# A helical minibinder against a sunflower zinc-binding domain protein

The starting design is an 88-residue minibinder that lays its first and third helices against a reverse transcriptase zinc-binding domain-containing protein from Helianthus annuus. All structures and binding outcomes described here come from computation, and none has been measured.

Target sequence, possibly one domain of the full protein: MDMMCCLLCYENYDSHSHLFFECKFSSQVWHMVRQKVGMDTVQPIWGDIVDWLSARVRSKTAANLVTRIAVAATAYVIWQERNARLFKNQLRPPEVISASIFQLIRYKLMGMKLKNTAGV

Starting binder: EEEEFFREVLRSLVRLFRILLRPAGGNSSRSLLYALAVAAARAEELFDKLESATSPEEKEKLRKEFERANEEFSAVFLAAFDFFTKYN

This is the structural model for those sequences.
């Protein structure tokens, strides 16, 4: 496991800033997510995203909750895709990864809605 | 110590949940954050061992252990994610 090219784009050495979100692959994925969750004005830089979330962490609005879920889901799914490429040689395109992220976001939101509105 | 890409990524994911779980507080959120950190440290340790391994047999054994450690981190990450959504 020496230093390697990025497993997502194969064009640069891996680095944290490359993975989140300089990489052509991960930047495409984050672009699709950020547009739908209202984070267009936040720079696509991990530190800026995390700072933006931290400033809003106590907000109970649905919009801010969705952004927290979206960042967690995006990080998870990108990490899982990297692991799938590393261990299983299974590659999925950015469009499939984005769809997986939105599906995860929907499942988390549905779970919270059912909890909060238990009964009918 | 030596700063590596893999280590930096795992620690950033742990820090993300440290922020997201901060409003919840309590023993459950602390236990999940601890479990994340422990799982990350185990995966980091196995990454280092894998880089040092020289025999094909040891490399294959360590690679499987490293894969399992990454799966365990992912499982704890999802548990923290589920807890976060229940809190809110």
């Amino acid at each position: 496991m020496d230093m390697m090219c990025c497993l997502l784009c194969y064009e640069n050495y891996d680095s944290h800033s490359h993975l989140f979100f300089e990489c052509k692959f991960s930047s495409q994925v984050w672009h699709m997510v950020r547009q739908k969750v209202g984070m267009d004005t936040v720079q696509p830089i991990w530190g800026d995203i995390v700072d933006w979330l931290s400033a809003r962490v106590r907000s109970k609005t649905a919009a801010n909750l969705v952004t927290r879920i979206a960042v967690a889901a995006t990080a998870y799914v990108i990490w899982q895709e990297r692991n799938a490429r590393l261990f299983k040689n299974q590659l999925r395109p950015p469009e499939v990864i984005s769809a997986s992220i939105f599906q995860l976001i929907r499942y988390k939101l549905m779970g919270m809605k059912l909890k909060n509105t238990a009964g009918v | 110590e030596e700063e590596e890409f893999f280590r930096e990524v795992l620690r950033s994911l742990v820090r993300l949940f440290r922020i997201l779980l901060r409003p919840a507080g309590g023993n459950s959120s602390r236990s999940l954050l601890y479990a994340l950190a422990v799982a990350a440290a185990r995966a980091e340790e196995l990454f280092d061992k894998l880089e040092s391994a020289t025999s094909p047999e040891e490399k294959e054994k360590l690679r499987k252990e490293f894969e399992r450690a990454n799966e365990e981190f992912s499982a704890v990450f999802l548990a923290a994610f589920d807890f976060f959504t229940k809190y809110n």

Binder helix 1 presents a largely hydrophobic face to target H16, L19, W46 and W79, continuing toward V57 and R68. Helix 3 runs from target F87 past Y76 to K108, M112 and K115. Helix 2 touches only the target's first residue. Every substitution below is made in the binder, starting from the running best.

## Round 1: L10D

L10D is predicted to weaken binding greatly. The leucine, in helix 1, lies against target W79, whereas the aspartate only grazes it. An indole ring offers a broad nonpolar surface, and a short, charged side chain probably covers it poorly while being costly to strip of water. The starting design remains the running best.

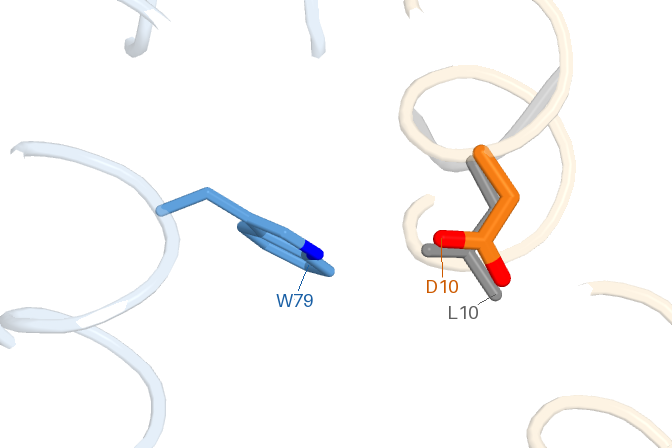
L10D beside target W79, with the old side chain in gray, the new one in orange and the target residue in blue. Each close-up shows one of several predicted models, with close polar atoms joined by dashes; a bond that most other predictions lack is treated as absent in the text.

## Round 2: F84G

The F84G variant is expected to be a much weaker binder, and L10D's fate is shared: it is set aside. Near the end of helix 3, the phenylalanine rests on target R68, while glycine makes no lasting contact. Binder F17 and I19 also lose target A72 and S54. Both the missing ring and glycine's tendency to loosen helices may contribute.

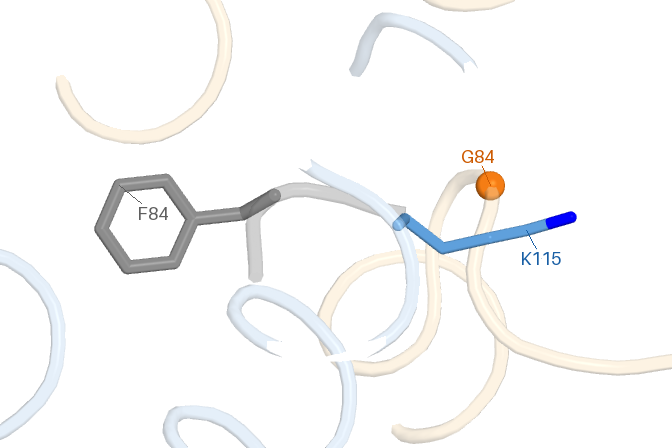
F84G and target K115, with the old binder laid onto the new pose.

## Round 3: L20W/K86W

Together, L20W/K86W are predicted to weaken binding sharply, and neither is kept. In helix 1, W20 retains the leucine's contact with target R68 and adds A72, but binder F17 loses A72 and I19 shifts from target S54 to V57. In helix 3, W86 preserves the backbone hydrogen bond to target K115. The larger ring at position 20 may displace its neighbours, though the two substitutions cannot be judged separately.

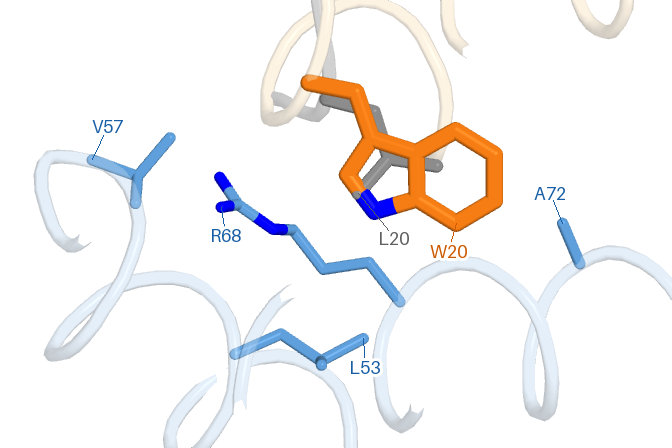
L20W among target L53, V57, R68 and A72.

## Round 4: R22N

R22N is predicted to weaken binding and is dropped. This helix 1 arginine only brushes target S54 and V57, and the shorter asparagine brushes V57 alone. Lost reach, lost charge or asparagine's poorer fit in a helix could matter, but such light contacts do not explain the result well.

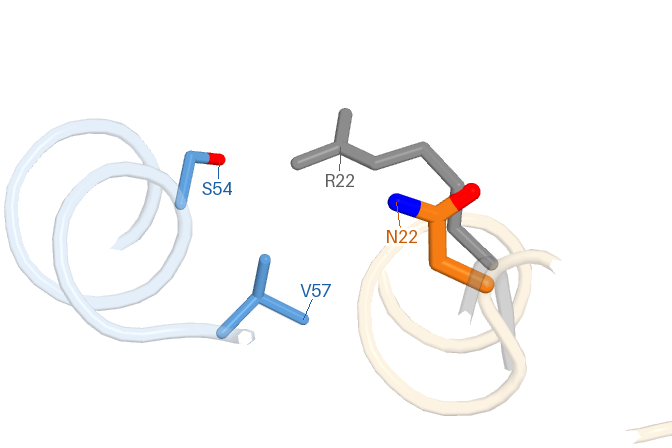
R22N near target S54 and V57.

## Round 5: F81W

With F81W, the design is expected to be a weaker binder, so phenylalanine stays. Both rings project from helix 3 into the site formed by target I69, A72, A73, L104 and K108. With tryptophan, however, binder K86 loses its backbone hydrogen bond to target K115. A plausible reading is that phenylalanine already fills the site and extra bulk nudges the helix end away.

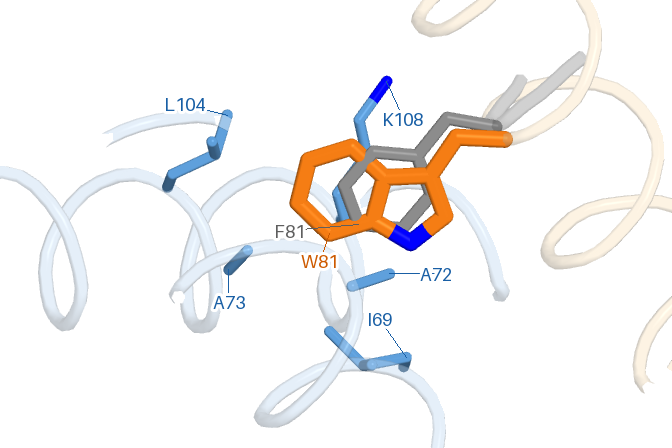
F81W among target I69, A72, A73, L104 and K108.

## Round 6: L20Q/N70S

The L20Q/N70S variant is expected to be a far weaker binder and is discarded. In the running best, binder L20 meets target R68 and binder N70, in helix 3, meets target F87. The variant cannot be placed reliably on the target, so its contacts are unknown. Making position 20 polar and shortening position 70 could each remove useful packing.

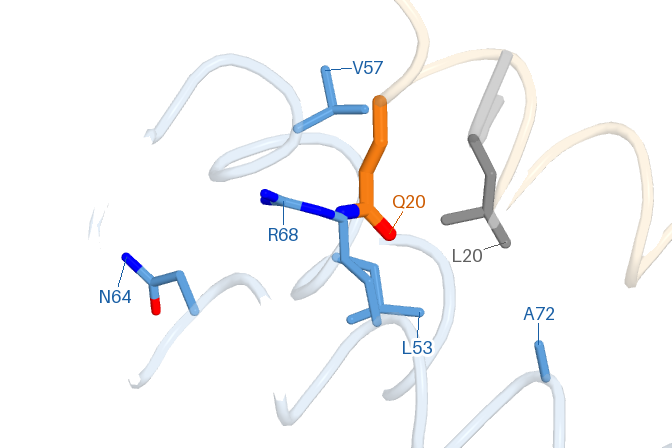
L20Q with target L53, V57, N64, R68 and A72, the variant laid onto the earlier design's pose.

## Round 7: L78M

L78M is predicted to strengthen binding. The leucine in helix 3 contacts target Y76; methionine keeps that contact and also reaches target L104. Its longer, unbranched chain probably adapts to the space between the two, extending the hydrophobic patch beside binder F81. This variant becomes the running best.

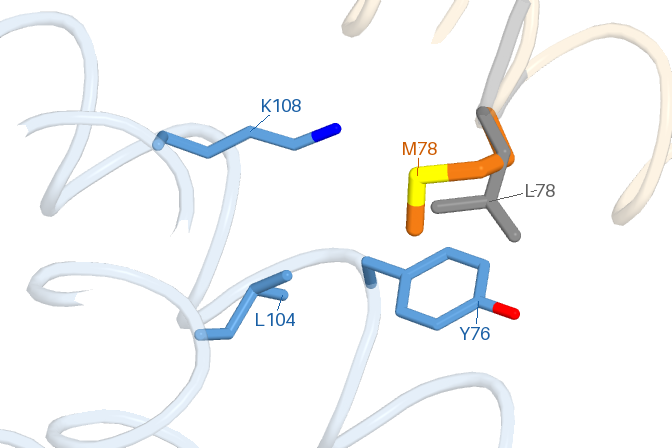
L78M with target Y76, L104 and K108.

## Round 8: E2I/T85Y

The pair E2I/T85Y is predicted to weaken binding substantially and is not carried forward. At the start of helix 1, isoleucine settles against target M3, which the glutamate hardly touches. In helix 3, tyrosine keeps the threonine's contacts with target K108 and M112 and adds G111. The added contacts do not explain the loss. The ring may be too bulky, but either substitution could be responsible.

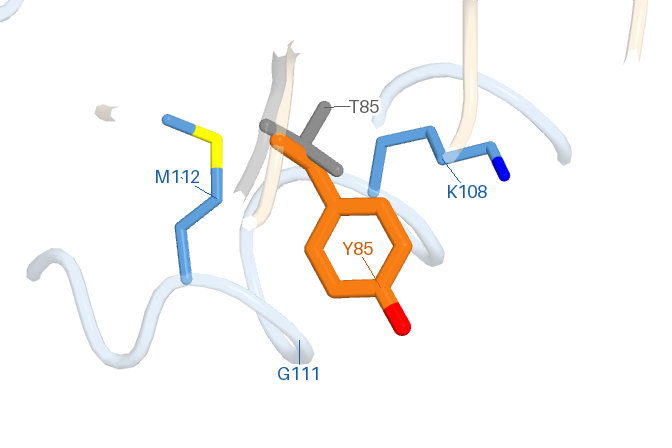
T85Y with target K108, G111 and M112.

## Round 9: E67R

E67R is predicted to leave binding about the same, and the running best stands. The helix 3 glutamate lies against target F87 and forms a salt bridge with target K88. Arginine touches both, placing its positive charge near the lysine. Tolerance of this reversal suggests that the salt bridge contributes little, perhaps because water screens it.

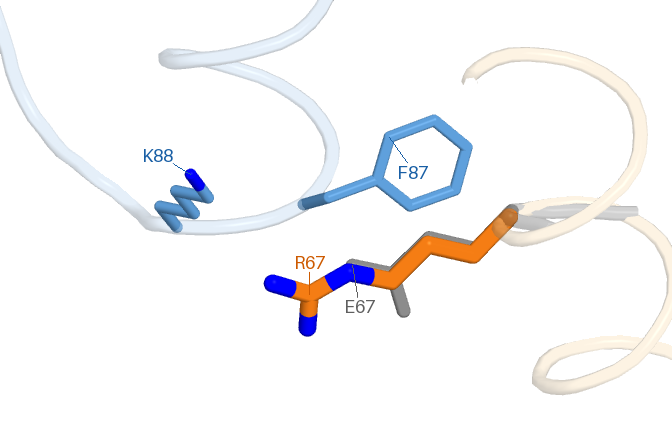
E67R beside target F87 and K88.

## Round 10: F66S

The F66S variant is expected to bind about as well as the running best and is not adopted. Serine, like the phenylalanine it replaces in helix 3, touches target F87. Binder R63 gains contact with that residue too, including a hydrogen bond to its backbone. The large ring seems dispensable, possibly because the arginine compensates.

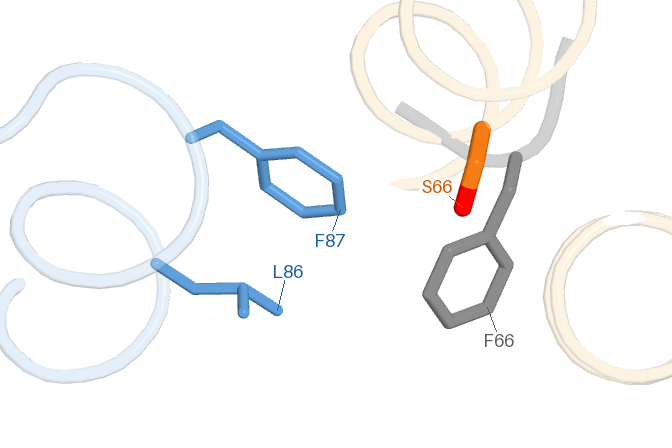
F66S near target L86 and F87.

## Round 11: E3L/F84E

With E3L/F84E, the design is expected to be a much weaker binder, and both are rejected. Position 3, in helix 1, has no persistent target contact with either side chain. E84 trades the ring's packing against target R68 for a salt bridge, while binder E67 and N70 lose target F87. E3L is untested alone, but the parallel with F84G suggests that position 84 needs its ring and that charge pairing cannot replace it.

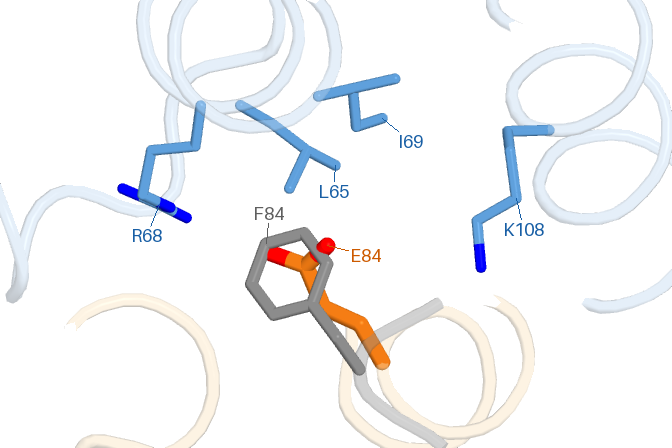
F84E among target L65, R68, I69 and K108.

## Round 12: T85V/N88Q

Combining T85V/N88Q is predicted to strengthen binding. Valine keeps the threonine's contacts with target K108 and M112, replacing a hydroxyl with a methyl that should suit methionine and the lysine's hydrocarbon stem. At the binder's C-terminus, glutamine still touches target L65 and, being longer than asparagine, can hydrogen-bond to target R68. Either or both may account for the gain, and both enter the running best.

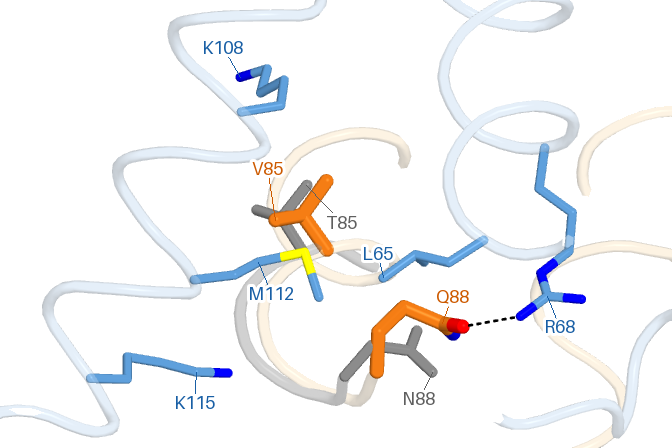
T85V/N88Q with target L65, R68, K108, M112 and K115.

## Round 13: L16D

L16D is predicted to weaken binding severely, so the leucine is retained. It sits in helix 1 against target W46 and V71. Aspartate hydrogen-bonds to W46 and touches target V50 but gives up V71, while binder S12 loses W46 and L13 loses target F20 and W79. The hydrogen bond probably cannot repay the cost of placing a charge in this nonpolar site.

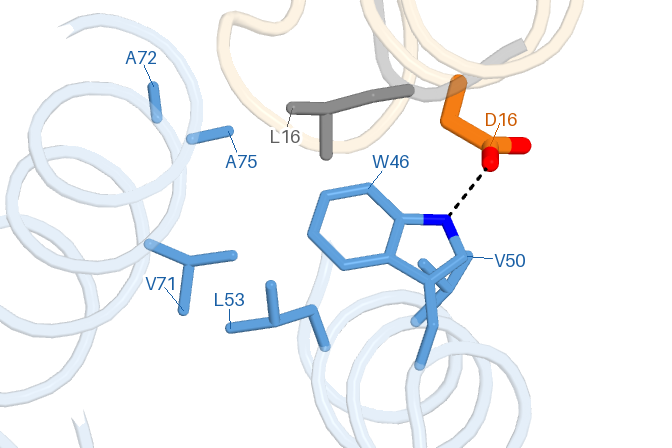
L16D among target W46, V50, L53, V71, A72 and A75.

## Round 14: D82P

The D82P variant is expected to be a weaker binder and goes no further. The aspartate in helix 3 forms a salt bridge with target K108, whereas proline merely skims target M112. Proline also lacks the backbone NH that helps hold a helix together, so the loss may reflect distortion as much as the missing charge.

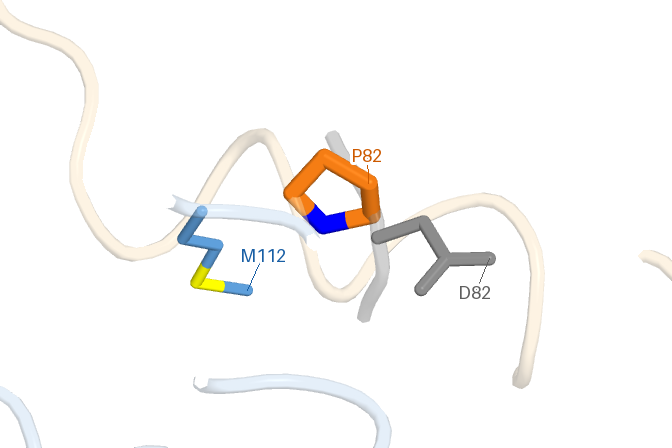
D82P and target M112, with the old binder laid onto the new pose.

## Round 15: F77Q

F77Q is predicted to strengthen binding, giving a new running best. Glutamine in helix 3 lies against target Y76, as the phenylalanine does. Elsewhere, binder E2 leaves target D2 and M3 and forms a salt bridge with target R82, though it also approaches the like-charged D14. A slimmer side chain may let the helices settle differently, but the local contacts do not explain the gain.

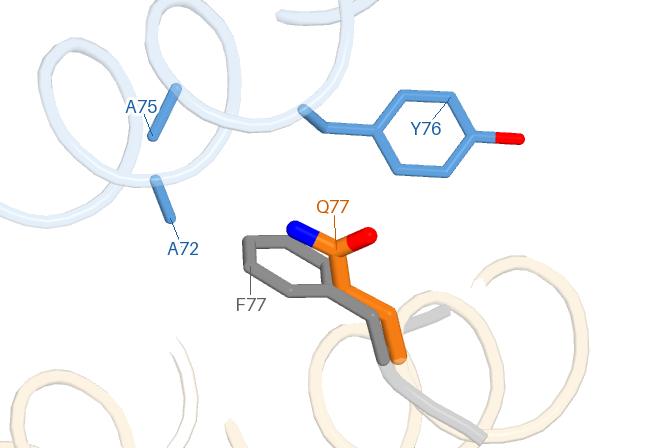
F77Q near target A72, A75 and Y76.

## Round 16: N70Y

With N70Y, the design is expected to be a weaker binder, and asparagine is kept. The asparagine touches target F87, while tyrosine instead meets target W79 and N83. In helix 1, binder F5 loses target R82. The ring may be intruding near W79, which helix 1 already covers.

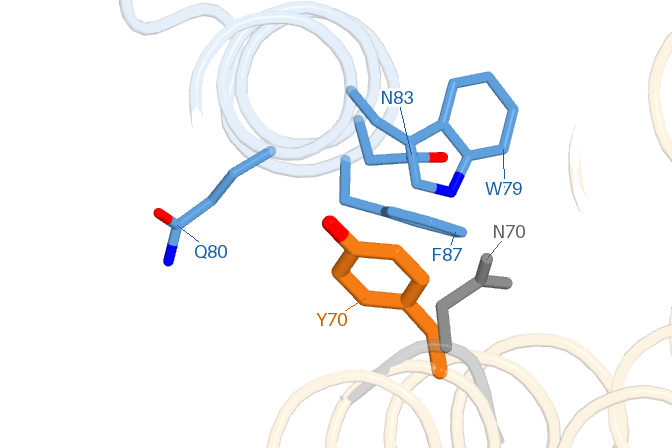
N70Y among target W79, Q80, N83 and F87.

## Round 17: Y87F

Y87F is predicted to have little effect on binding, leaving the running best unchanged. The tyrosine at the end of helix 3 makes only glancing contact with target K115, and phenylalanine has no consistent partner. The hydroxyl appears to add little at this edge.

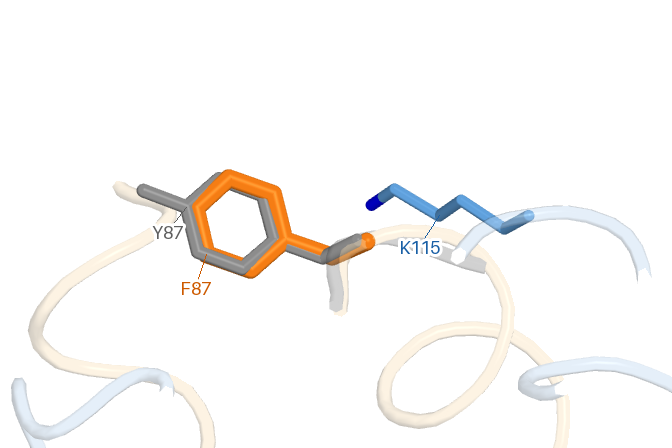
Y87F near target K115.

## The final design

The best design overall comes from round 15 and carries F77Q/L78M/T85V/N88Q. It is expected to be a much stronger binder than the starting design, and its interface is modelled with confidence.

Final binder: EEEEFFREVLRSLVRLFRILLRPAGGNSSRSLLYALAVAAARAEELFDKLESATSPEEKEKLRKEFERANEEFSAVQMAAFDFFVKYQ

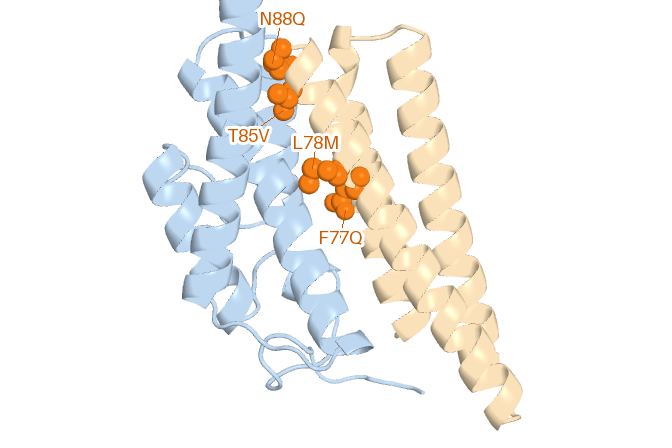
The whole final complex, with the target in pale blue, the binder in pale orange and side chains that differ from the start as orange spheres.

## What this target wants from a binder

The predictions favor nonpolar side chains along helix 1, with binder L10 against target W79 and binder L16 against target W46 and V71. Aspartate is strongly disfavored at both. Binder R22 is preferred to asparagine, and L20 is worth retaining, although its replacements appear only in pairs.

On helix 3, they favor a fitted hydrophobic surface: binder M78 bridging target Y76 and L104, F81 between target I69, A72, A73, L104 and K108, and F84 on target R68. Binder V85 and Q88 are favored together, the first against target K108 and M112, the second hydrogen-bonding to R68. Glutamine suits binder position 77 better than phenylalanine, and D82 supplies a partner for target K108. Binder positions 66, 67 and 87 tolerate the changes tried.

The predictions argue against larger rings at binder positions 70 and 81, proline at 82 and glycine at 84. More broadly, they discourage trading nonpolar packing at positions 16 and 84 for a hydrogen bond or salt bridge.